Shaping a minibinder against a DUF4124 protein

The target is a DUF4124 domain-containing protein from Enterobacteriaceae, and the sequence used here may be just one domain of it. The site consists mostly of strands, with some loop and helix alongside, and the binder is a 69-residue miniprotein.

The target's sequence: MKCILYFLFLMFSVCSYADEYQPDIYYKLQWSASNGSVNDLNIFLKYNQLHVEATNRNLHKKLWSLNDYVQSCNLDVELNIIPDSLEAIDLFGNGDFVVLFAYKIGCIGGIDPVDVKYFAFYKGQKYALRGIELFISNDGVDEGYNPPIPSYNLKSNKILFNYMQGRWSLIATRIMF

The starting binder: MVIKEKKFGDLLVQVSDENDLTVIYKDGASFTSEPKEGSVEVTVDQSDGKYVVRYDILKKEITKEPKKD

This is the structural model for those sequences.
């Protein structure tokens, strides 16, 4: 058990026992559940490892988690959240929020385009749109670009698929001059 | 879509058609790992210690073993 409850007024009691999760980078997102309770998404990045965790704050209960990592890499590790991708929305207007985020992941030796994984979590299910970033540089646009590939369950959810597909170009384009 | 499923006591383990490995706890919480080349695994905490649940993609076998370390 983490000792976060010792983050009282003084906050000093946490420092000696919280070495289990010391991420290099941390993202947080909050949304309200349909029953009025609050949910938290916590994204932890530590070098080559990604951990995402969704919890119900009022019940102190884990809902789901996602893990990914870059396997043995003798080049440069790329593992970063795409900040503009991070959101929670009531896409279906039914009070059941969709939580979305995307990240870049790869073992790269230069300026090559990197894999992008774009996920939606909705009603306990993961939906995925996976592809490669579109790289734009002084040498132009990669002419061999292929569109991202949806998971099977995403293809069957037209509203969600159209939403994610419509955002892909914003999320997965990298411009370097 | 779930293509393979196995129970280890109160843990329900599912493999998707994309080889995602998900462990579902008794209270409904789930823990998913993205696939890697050859296999995918999830570390789970239980009352008697940590375990590794692994899916071998070629053999299509789900195993659960105590975590060393």
């Amino acid at each position: 058990m983490k000792c976060i409850l010792y983050f009282l007024f003084l906050m000093f009691s946490v420092c000696s026992y919280a070495d289990e999760y010391q991420p290099d980078i941390y993202y947080k997102l909050q949304w309200s559940a349909s029953n009025g309770s609050v949910n938290d998404l916590n994204i932890f990045l530590k070098y080559n490892q990604l951990h995402v965790e969704a919890t119900n704050r009022n019940l102190h209960k884990k809902l789901w988690s996602l893990n990914d990592y870059v396997q043995s890499c003798n080049l440069d590790v790329e593992l970063n959240i795409i900040p503009d991708s991070l959101e929670a929305i009531d896409l279906f207007g039914n009070g059941d929020f969709v939580v979305l985020f995307a990240y870049k992941i790869g073992c790269i030796g230069g300026i090559d385009p990197v894999d992008v994984k774009y996920f939606a979590f909705y009603k306990g299910q993961k939906y995925a749109l996976r592809g490669i970033e579109l790289f734009i540089s002084n040498d132009g646009v990669d002419e061999g670009y292929n569109p991202p590939i949806p998971s099977y369950n995403l293809k069957s959810n037209k509203i969600l698929f159209n939403y994610m597909q419509g955002r892909w170009s914003l999320i997965a384009t990298r411009i370097m001059f | 879509m779930v293509i393979k499923e196995k129970k280890f006591g109160d843990l329900l383990v599912q493999v998707s058609d994309e080889n995602d490995l998900t462990v579902i706890y008794k209270d409904g919480a789930s823990f998913t790992s993205e696939p890697k080349e050859g296999s995918v695994e999830v570390t789970v905490d239980q009352s008697d210690g940590k375990y590794v649940v692994r899916y071998d993609i070629l053999k299509k076998e789900i195993t659960k073993e105590p975590k060393k370390d």

Every structure and every effect on binding described here is a computed prediction, not a measurement.

In the starting model, binder residues 30 to 34 run beside the target's L63 to N67, joined by backbone hydrogen bonds as in a sheet. Acidic binder side chains face the target's K117, K126 and R130, and a binder loop around position 18 lies near the target's S151 and Y152. A script picks the swaps, which are always in the binder. Each new design is made from the working design, the best one so far, and compared with it.

1. What happens with E to A at position 18? This loop glutamate forms a salt bridge with the target's R130 and rests against S151. The swap is predicted to weaken binding sharply. The complex no longer settles into a reliable arrangement, so there are no new contacts to read. Alanine has neither the charge nor the reach of glutamate, and either could matter. The starting binder remains the working design.

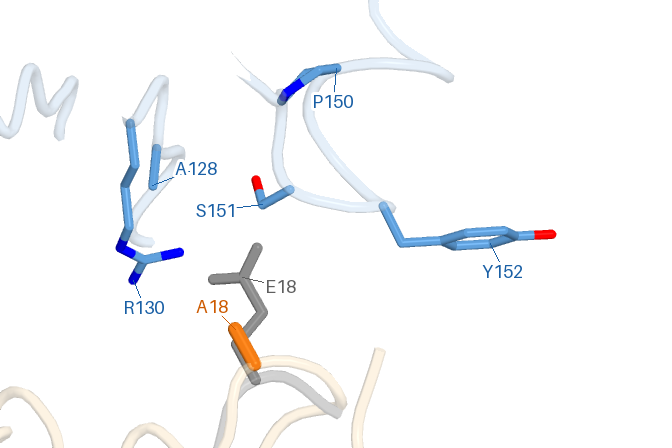
E to A at binder position 18 near the target's R130, S151 and Y152, with the old side chain in gray, the new one in orange and target residues in blue. These views use one predicted model apiece and draw its polar contacts as dashes; the text follows the consensus of the predictions, so the two can differ.

2. How does E to H at position 18 fare? It replaces the same glutamate, with its links to the target's R130 and S151. This is computed to be unfavorable, and the swap is dropped. Again the binder's placement is uncertain. Histidine is sizeable and polar but mostly uncharged, which suggests that size and polarity alone cannot stand in for a flexible acid here.

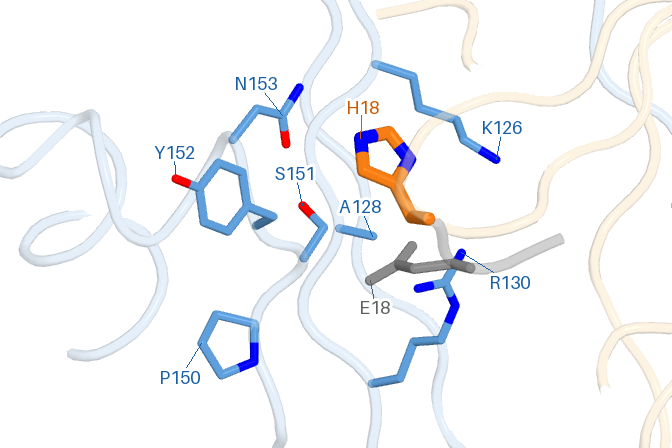
E to H at binder position 18, with the target's R130, S151 and Y152 among the residues drawn.

3. What about D to M at position 27 with E to K at position 37? Both sit in loops, where D27 grazes the target's K61 and E37 grazes Q71. The pair is predicted to diminish binding greatly and is set aside. No dependable complex emerges. Taking two acids from a binder that faces many basic residues may be costly, but such faint contacts do not explain the result or show which swap is responsible.

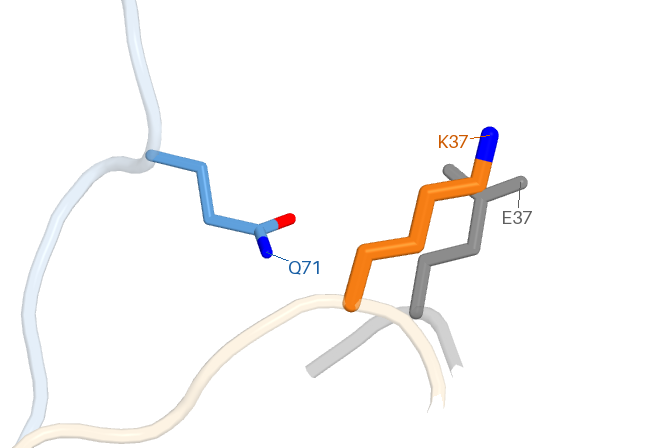
E to K at binder position 37 beside the target's Q71, with the variant overlaid on the earlier design.

4. What does D to E at position 17 do? The aspartate, in a loop, only brushes the target's Y152. The swap is predicted to strengthen binding, and this becomes the working design. E17 now lies against Y152, probably because its extra methylene gives it the reach. Next door, the binder's E18 trades its salt bridge with R130 for a hydrogen bond to the backbone of Y152, so that bridge appears dispensable. Farther off, the binder's E34 nestles against the target's K117.

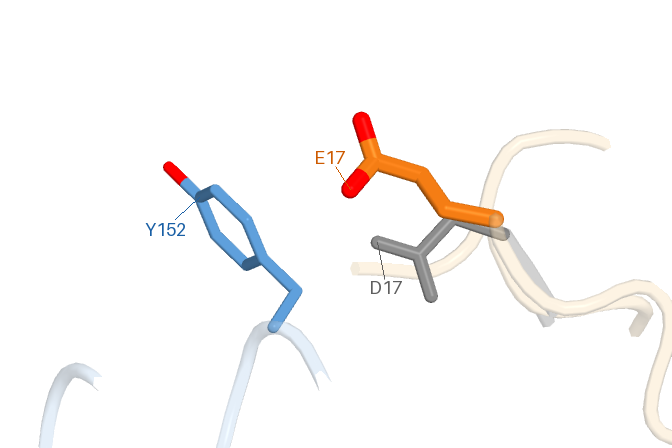
D to E at binder position 17, next to the target's Y152.

5. Where does E to D at position 18 lead, together with K to L at position 64? E18 now touches the target's S151 and bonds to the backbone of Y152, while K64, on a strand, has no lasting contact with the target. The prediction is that binding weakens a great deal, so neither swap stays. D18 keeps the glutamate's contacts and L64 makes none, leaving the loss unexplained.

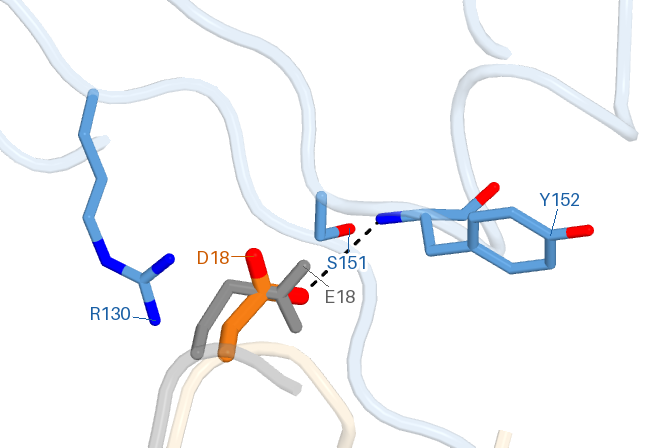
E to D at binder position 18, shown with the target's R130, S151 and Y152.

6. And E to Q at position 37 with D to E at position 45? E37 skims the target's Q71, and D45 is a strand residue with no regular partner on the target. Together they are computed to be unfavorable, and the working design stands. Position 37 gains a hydrogen bond to Q71 involving backbone, E45 stays out of contact, and the binder's E34 loses its snug fit against K117. An added hydrogen bond is no guarantee of a better design.

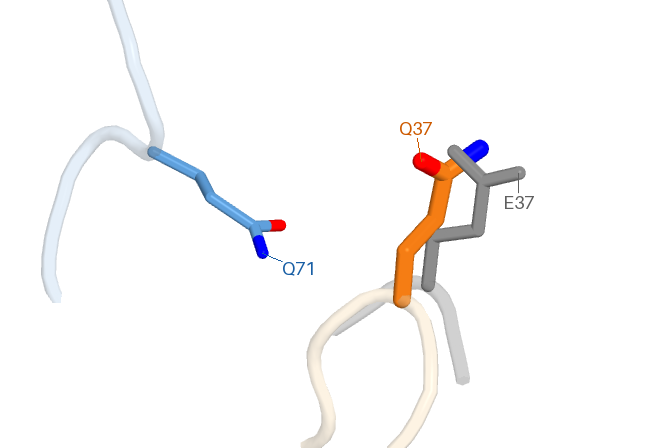
E to Q at binder position 37, near the target's Q71.

7. What comes of E to M at position 34 plus K to A at position 50? E34 is heavily engaged: it pairs its backbone with the target's N67, lies against D68, K117 and F119, and forms salt bridges with K117, K126 and R130, although D68 shares its charge. K50, on a strand, has no persistent contact. Predicted binding is about unchanged, and the swaps are not kept. The binder, however, docks differently, with M34 against the target's K62 and L63, backbone-bonded to L63, and A50 against Y152 and N153. The tie is between different arrangements, so it does not show that methionine can do the glutamate's job.

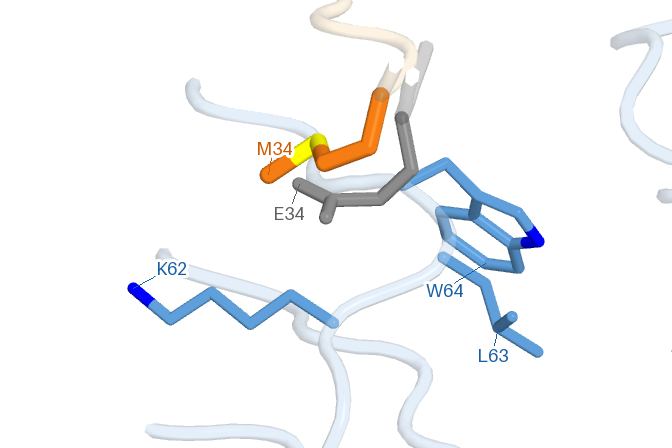
E to M at binder position 34 with the target's K62, L63 and W64, the old binder overlaid on the variant.

8. What does E to D at position 18 do by itself? The glutamate's partners are still the target's S151 and the backbone of Y152. The swap is predicted to diminish binding steeply and is discarded. It could therefore account for the loss in design 5 without any help from position 64. D18 retains the same contacts, so they offer no explanation, though a shorter side chain might hold them with poorer geometry.

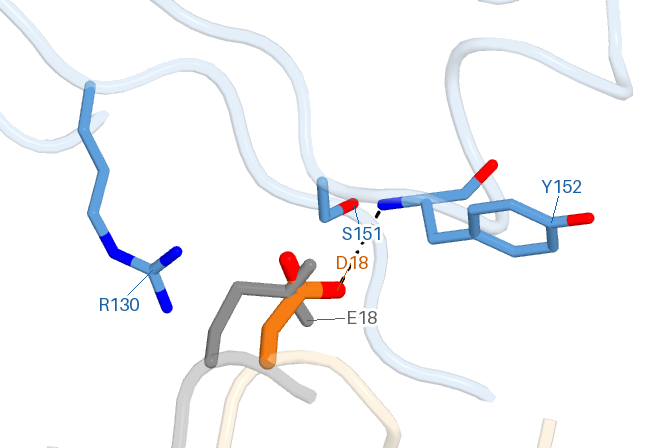
E to D at binder position 18, facing the target's R130, S151 and Y152.

9. How about D to T at position 45? This strand aspartate makes no sustained contact with the target. The swap is computed to be strongly unfavorable, and D45 stays. Threonine makes no sustained contact either. An effect on the binder's fold or overall charge is possible, but the interface gives no reason.

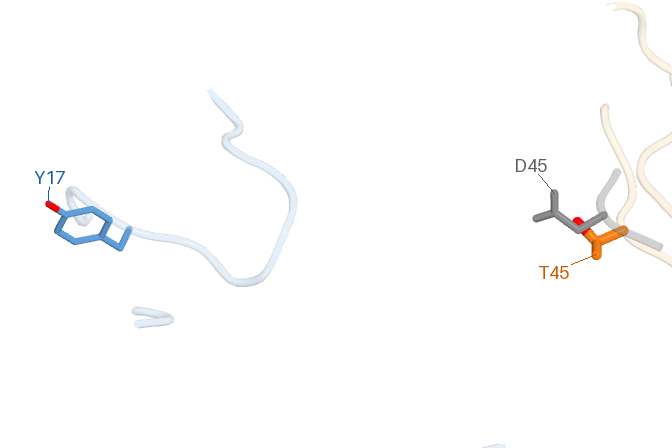
D to T at binder position 45, drawn with the target's Y17.

10. What follows from E to K at position 18 and E to V at position 34? E18 meets the target's S151 and Y152, and E34 sits among K117, K126 and R130. This design is predicted to weaken binding and goes no further. The binder shifts to another arrangement, with K18 out of contact and V34 against the target's K62 and L63. As in design 7, a nonpolar residue at 34 accompanies a relocated binder, hinting that the acid helps set its position.

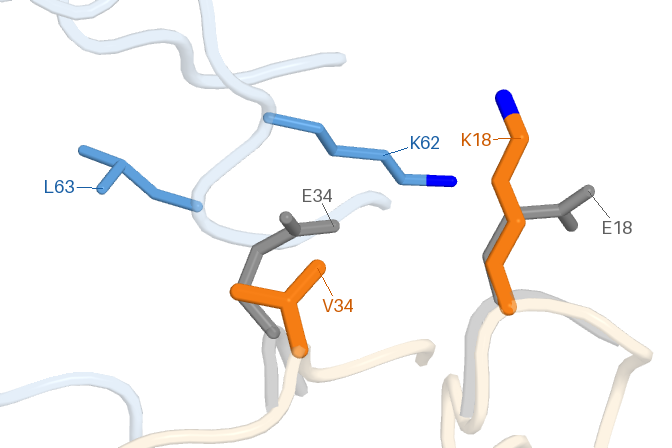
E to V at binder position 34 and E to K at 18, with the target's K62 and L63 and the old binder overlaid on the variant.

11. What is the effect of K to R at position 36 and E to R at position 37? K36, in a loop, forms a salt bridge with the target's D68, touches Y69 and bonds to its backbone, and lies near the like-charged K117. E37 grazes Q71. Binding is predicted to stay much the same, and the working design carries on. R36 touches and hydrogen-bonds to Y69 but has neither the bridge to D68 nor the closeness to K117, so a lost attraction and a lost repulsion may offset each other. R37 still only grazes Q71, and the binder's E34 sits less closely against K117.

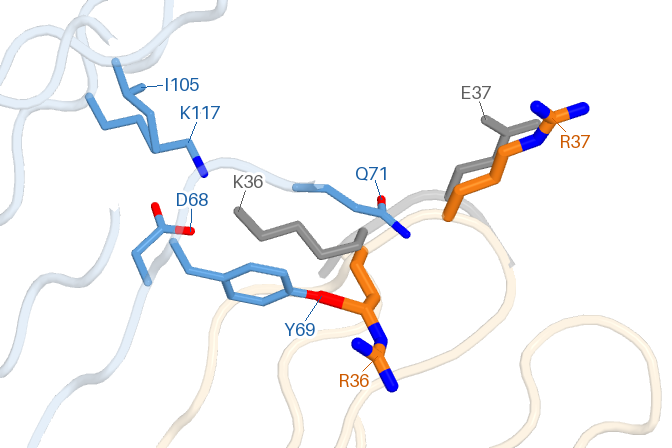
K to R at binder position 36 and E to R at 37, near the target's D68, Y69, Q71 and K117.

12. What if E to D at position 18 comes with F to D at position 31? E18 contacts the target's S151 and Y152, while F31, on the pairing strand, leans on S65. The combination is predicted to boost binding greatly, and both swaps enter the working design. D31 forms a salt bridge with the target's K62 and a hydrogen bond with S65, while D18 keeps S151 but lacks the bond to Y152. Since the swap at 18 alone was unfavorable in design 8, the gain most likely comes from D31. A lysine and a serine are natural partners for a carboxylate, whereas a phenyl ring can neither pair with the charge nor form a conventional hydrogen bond.

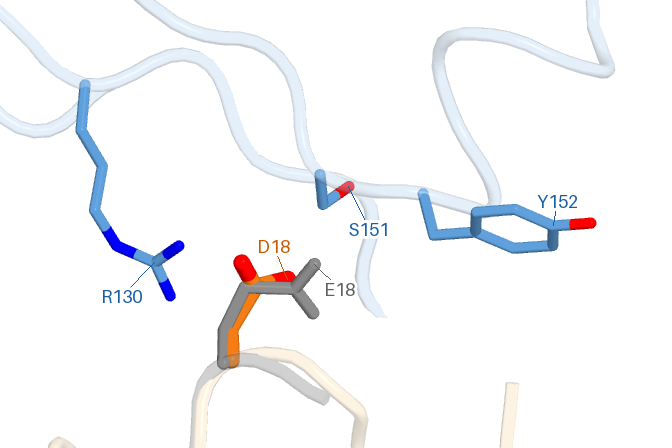
E to D at binder position 18, in the company of the target's R130, S151 and Y152.

13. How do D to T at position 31 and E to R at position 34 play out? D31 holds the target's K62 and S65, and E34 bridges to K117, K126 and R130. Predicted binding is far weaker, so both acids remain. The model yields no trustworthy placement. Threonine cannot form a salt bridge, and arginine would bring positive charge into a positive cluster, so either could be to blame.

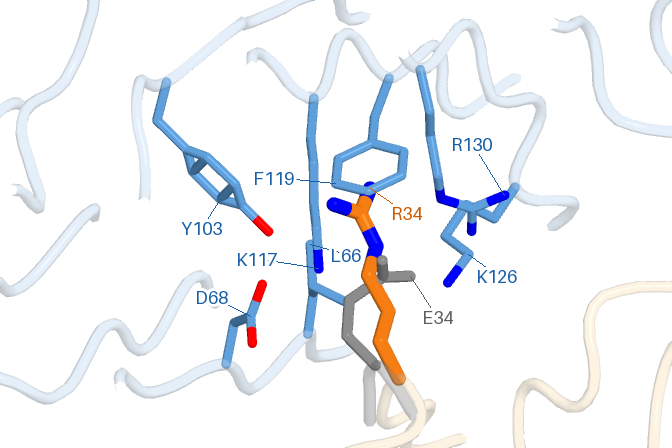
E to R at binder position 34 near the target's K117, F119, K126 and R130, with the variant overlaid on the earlier design.

14. What happens with E to D at position 17 and S to G at position 30? E17 rests on the target's Y152, and S30 pairs its backbone with L63 and S65. The pair is computed to be highly unfavorable and is left behind. The binder's position becomes uncertain. The first swap undoes the gain of design 4, and glycine's flexibility may loosen the pairing strand, but their shares cannot be separated.

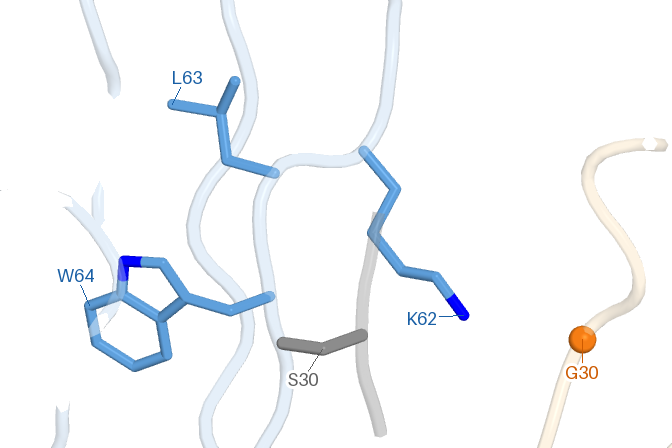
S to G at binder position 30 by the target's K62, L63 and W64, with the variant overlaid on the earlier design.

15. What about S to P at position 30 with E to D at position 34? Both old residues make backbone bonds, S30 to the target's L63 and S65 and E34 to N67, and E34 also reaches the basic cluster. These swaps are predicted to diminish binding and are not adopted. The binder docks another way, with P30 only skimming the target's H60, K61 and K62, and D34 bridging to K62. Proline has no backbone NH to donate, which plausibly breaks the strand pairing.

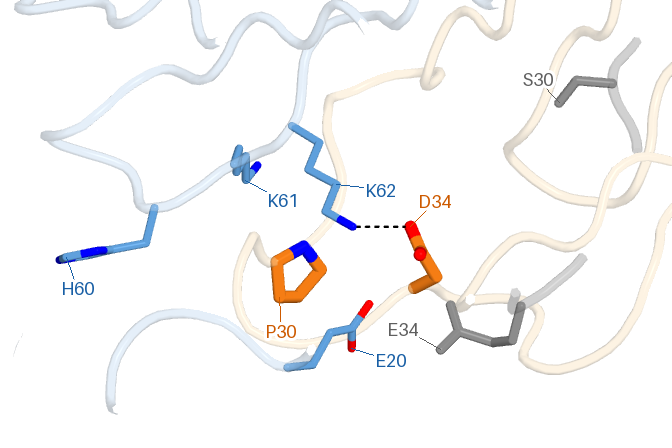
E to D at binder position 34 and S to P at 30, with the target's H60, K61 and K62 and the old binder overlaid on the variant.

16. And if the acids trade lengths, with D to E at position 31 and E to D at position 34? D31 engages the target's K62 and S65, and E34 engages N67 and the basic cluster. The exchange is predicted to weaken binding substantially, leaving the working design as it is. The salt bridges survive, but E31 loses the hydrogen bond to S65 and D34 loses the backbone pairing with N67. The binder's S33 now bonds to the backbone of N67, and its T32 touches the target's F121. Charge alone seems insufficient, with length mattering at one or both positions.

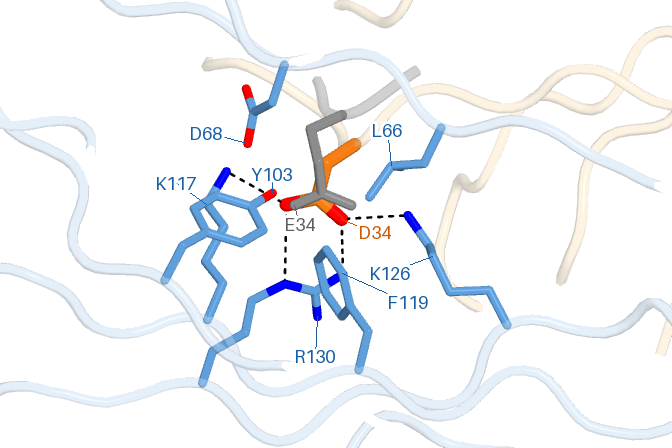
E to D at binder position 34, among the target's D68, K117, F119, K126 and R130.

17. What do D to E at position 18 and G to N at position 38 bring? D18 touches the target's S151, and G38, in a loop, has no stable contact. They are predicted to strengthen binding, and both join the working design. E18 regains the hydrogen bond to the backbone of Y152, while N38 stays clear of the target. Glutamate's advantage in design 8 makes position 18 the likelier source, though a contribution from N38 cannot be excluded.

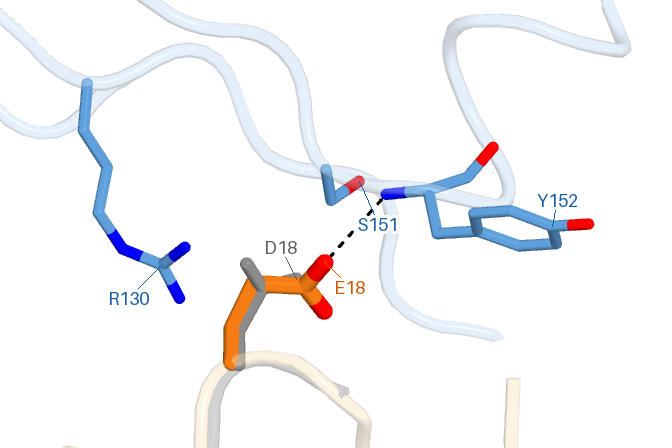
D to E at binder position 18, alongside the target's R130, S151 and Y152.

18. What does E to K at position 37 do alone? By now this loop glutamate has no consistent contact with the target. The swap is computed to be roughly neutral and is not kept. Lysine also finds no partner, which may be why reversing the charge matters little. This casts suspicion on the swap at 27 in design 3, although the surrounding binder has changed since then.

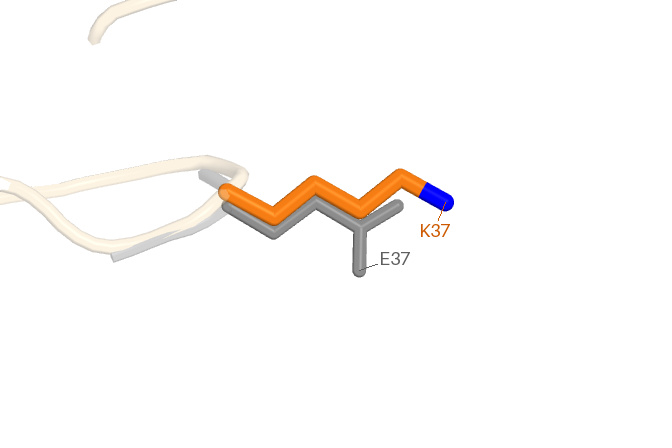
E to K at binder position 37, with no target residue close enough to draw.

The best design overall is design 17. It differs from the start by D to E at position 17, F to D at position 31 and G to N at position 38. It is predicted to bind far more strongly than the starting binder, and its modelled interface is confident.

Its sequence: MVIKEKKFGDLLVQVSEENDLTVIYKDGASDTSEPKENSVEVTVDQSDGKYVVRYDILKKEITKEPKKD

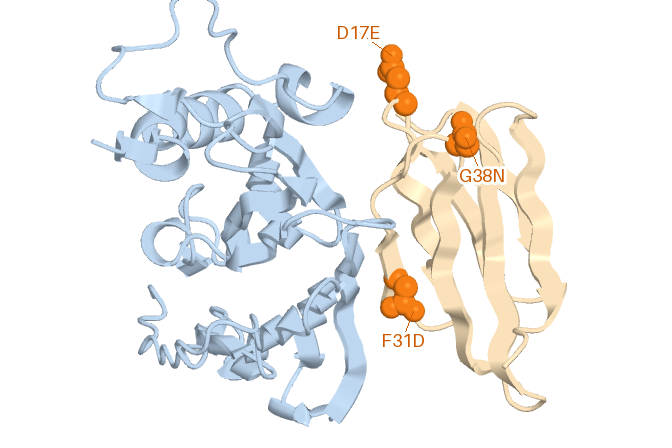
The whole final complex, with the target in pale blue, the binder in pale orange and the side chains that differ from the start as orange spheres.

The predictions favor a binder that pairs with the target's strand and presents acids to the basic residues around it. Binder positions 30, 32 and 34 supply backbone bonds to the target's L63, S65 and N67. Position 31 does best as aspartate, meeting both K62 and S65, and position 34 as glutamate, reaching K117, K126 and R130. The binder's D20, never varied, also bridges to K126 and R130, and its K36 meets D68 and Y69. At the target's S151 and Y152, glutamate is favored over aspartate at both 17 and 18.

The predictions argue against shortening those glutamates or removing the charge at 18. Designs with glycine or proline at 30, or arginine at 34, also do poorly, though each carries a second swap, and nonpolar residues at 34 come with a different docking. Position 37 looks tolerant, while D27 and D45 are safer left alone, even though their contacts with the target are modest or absent.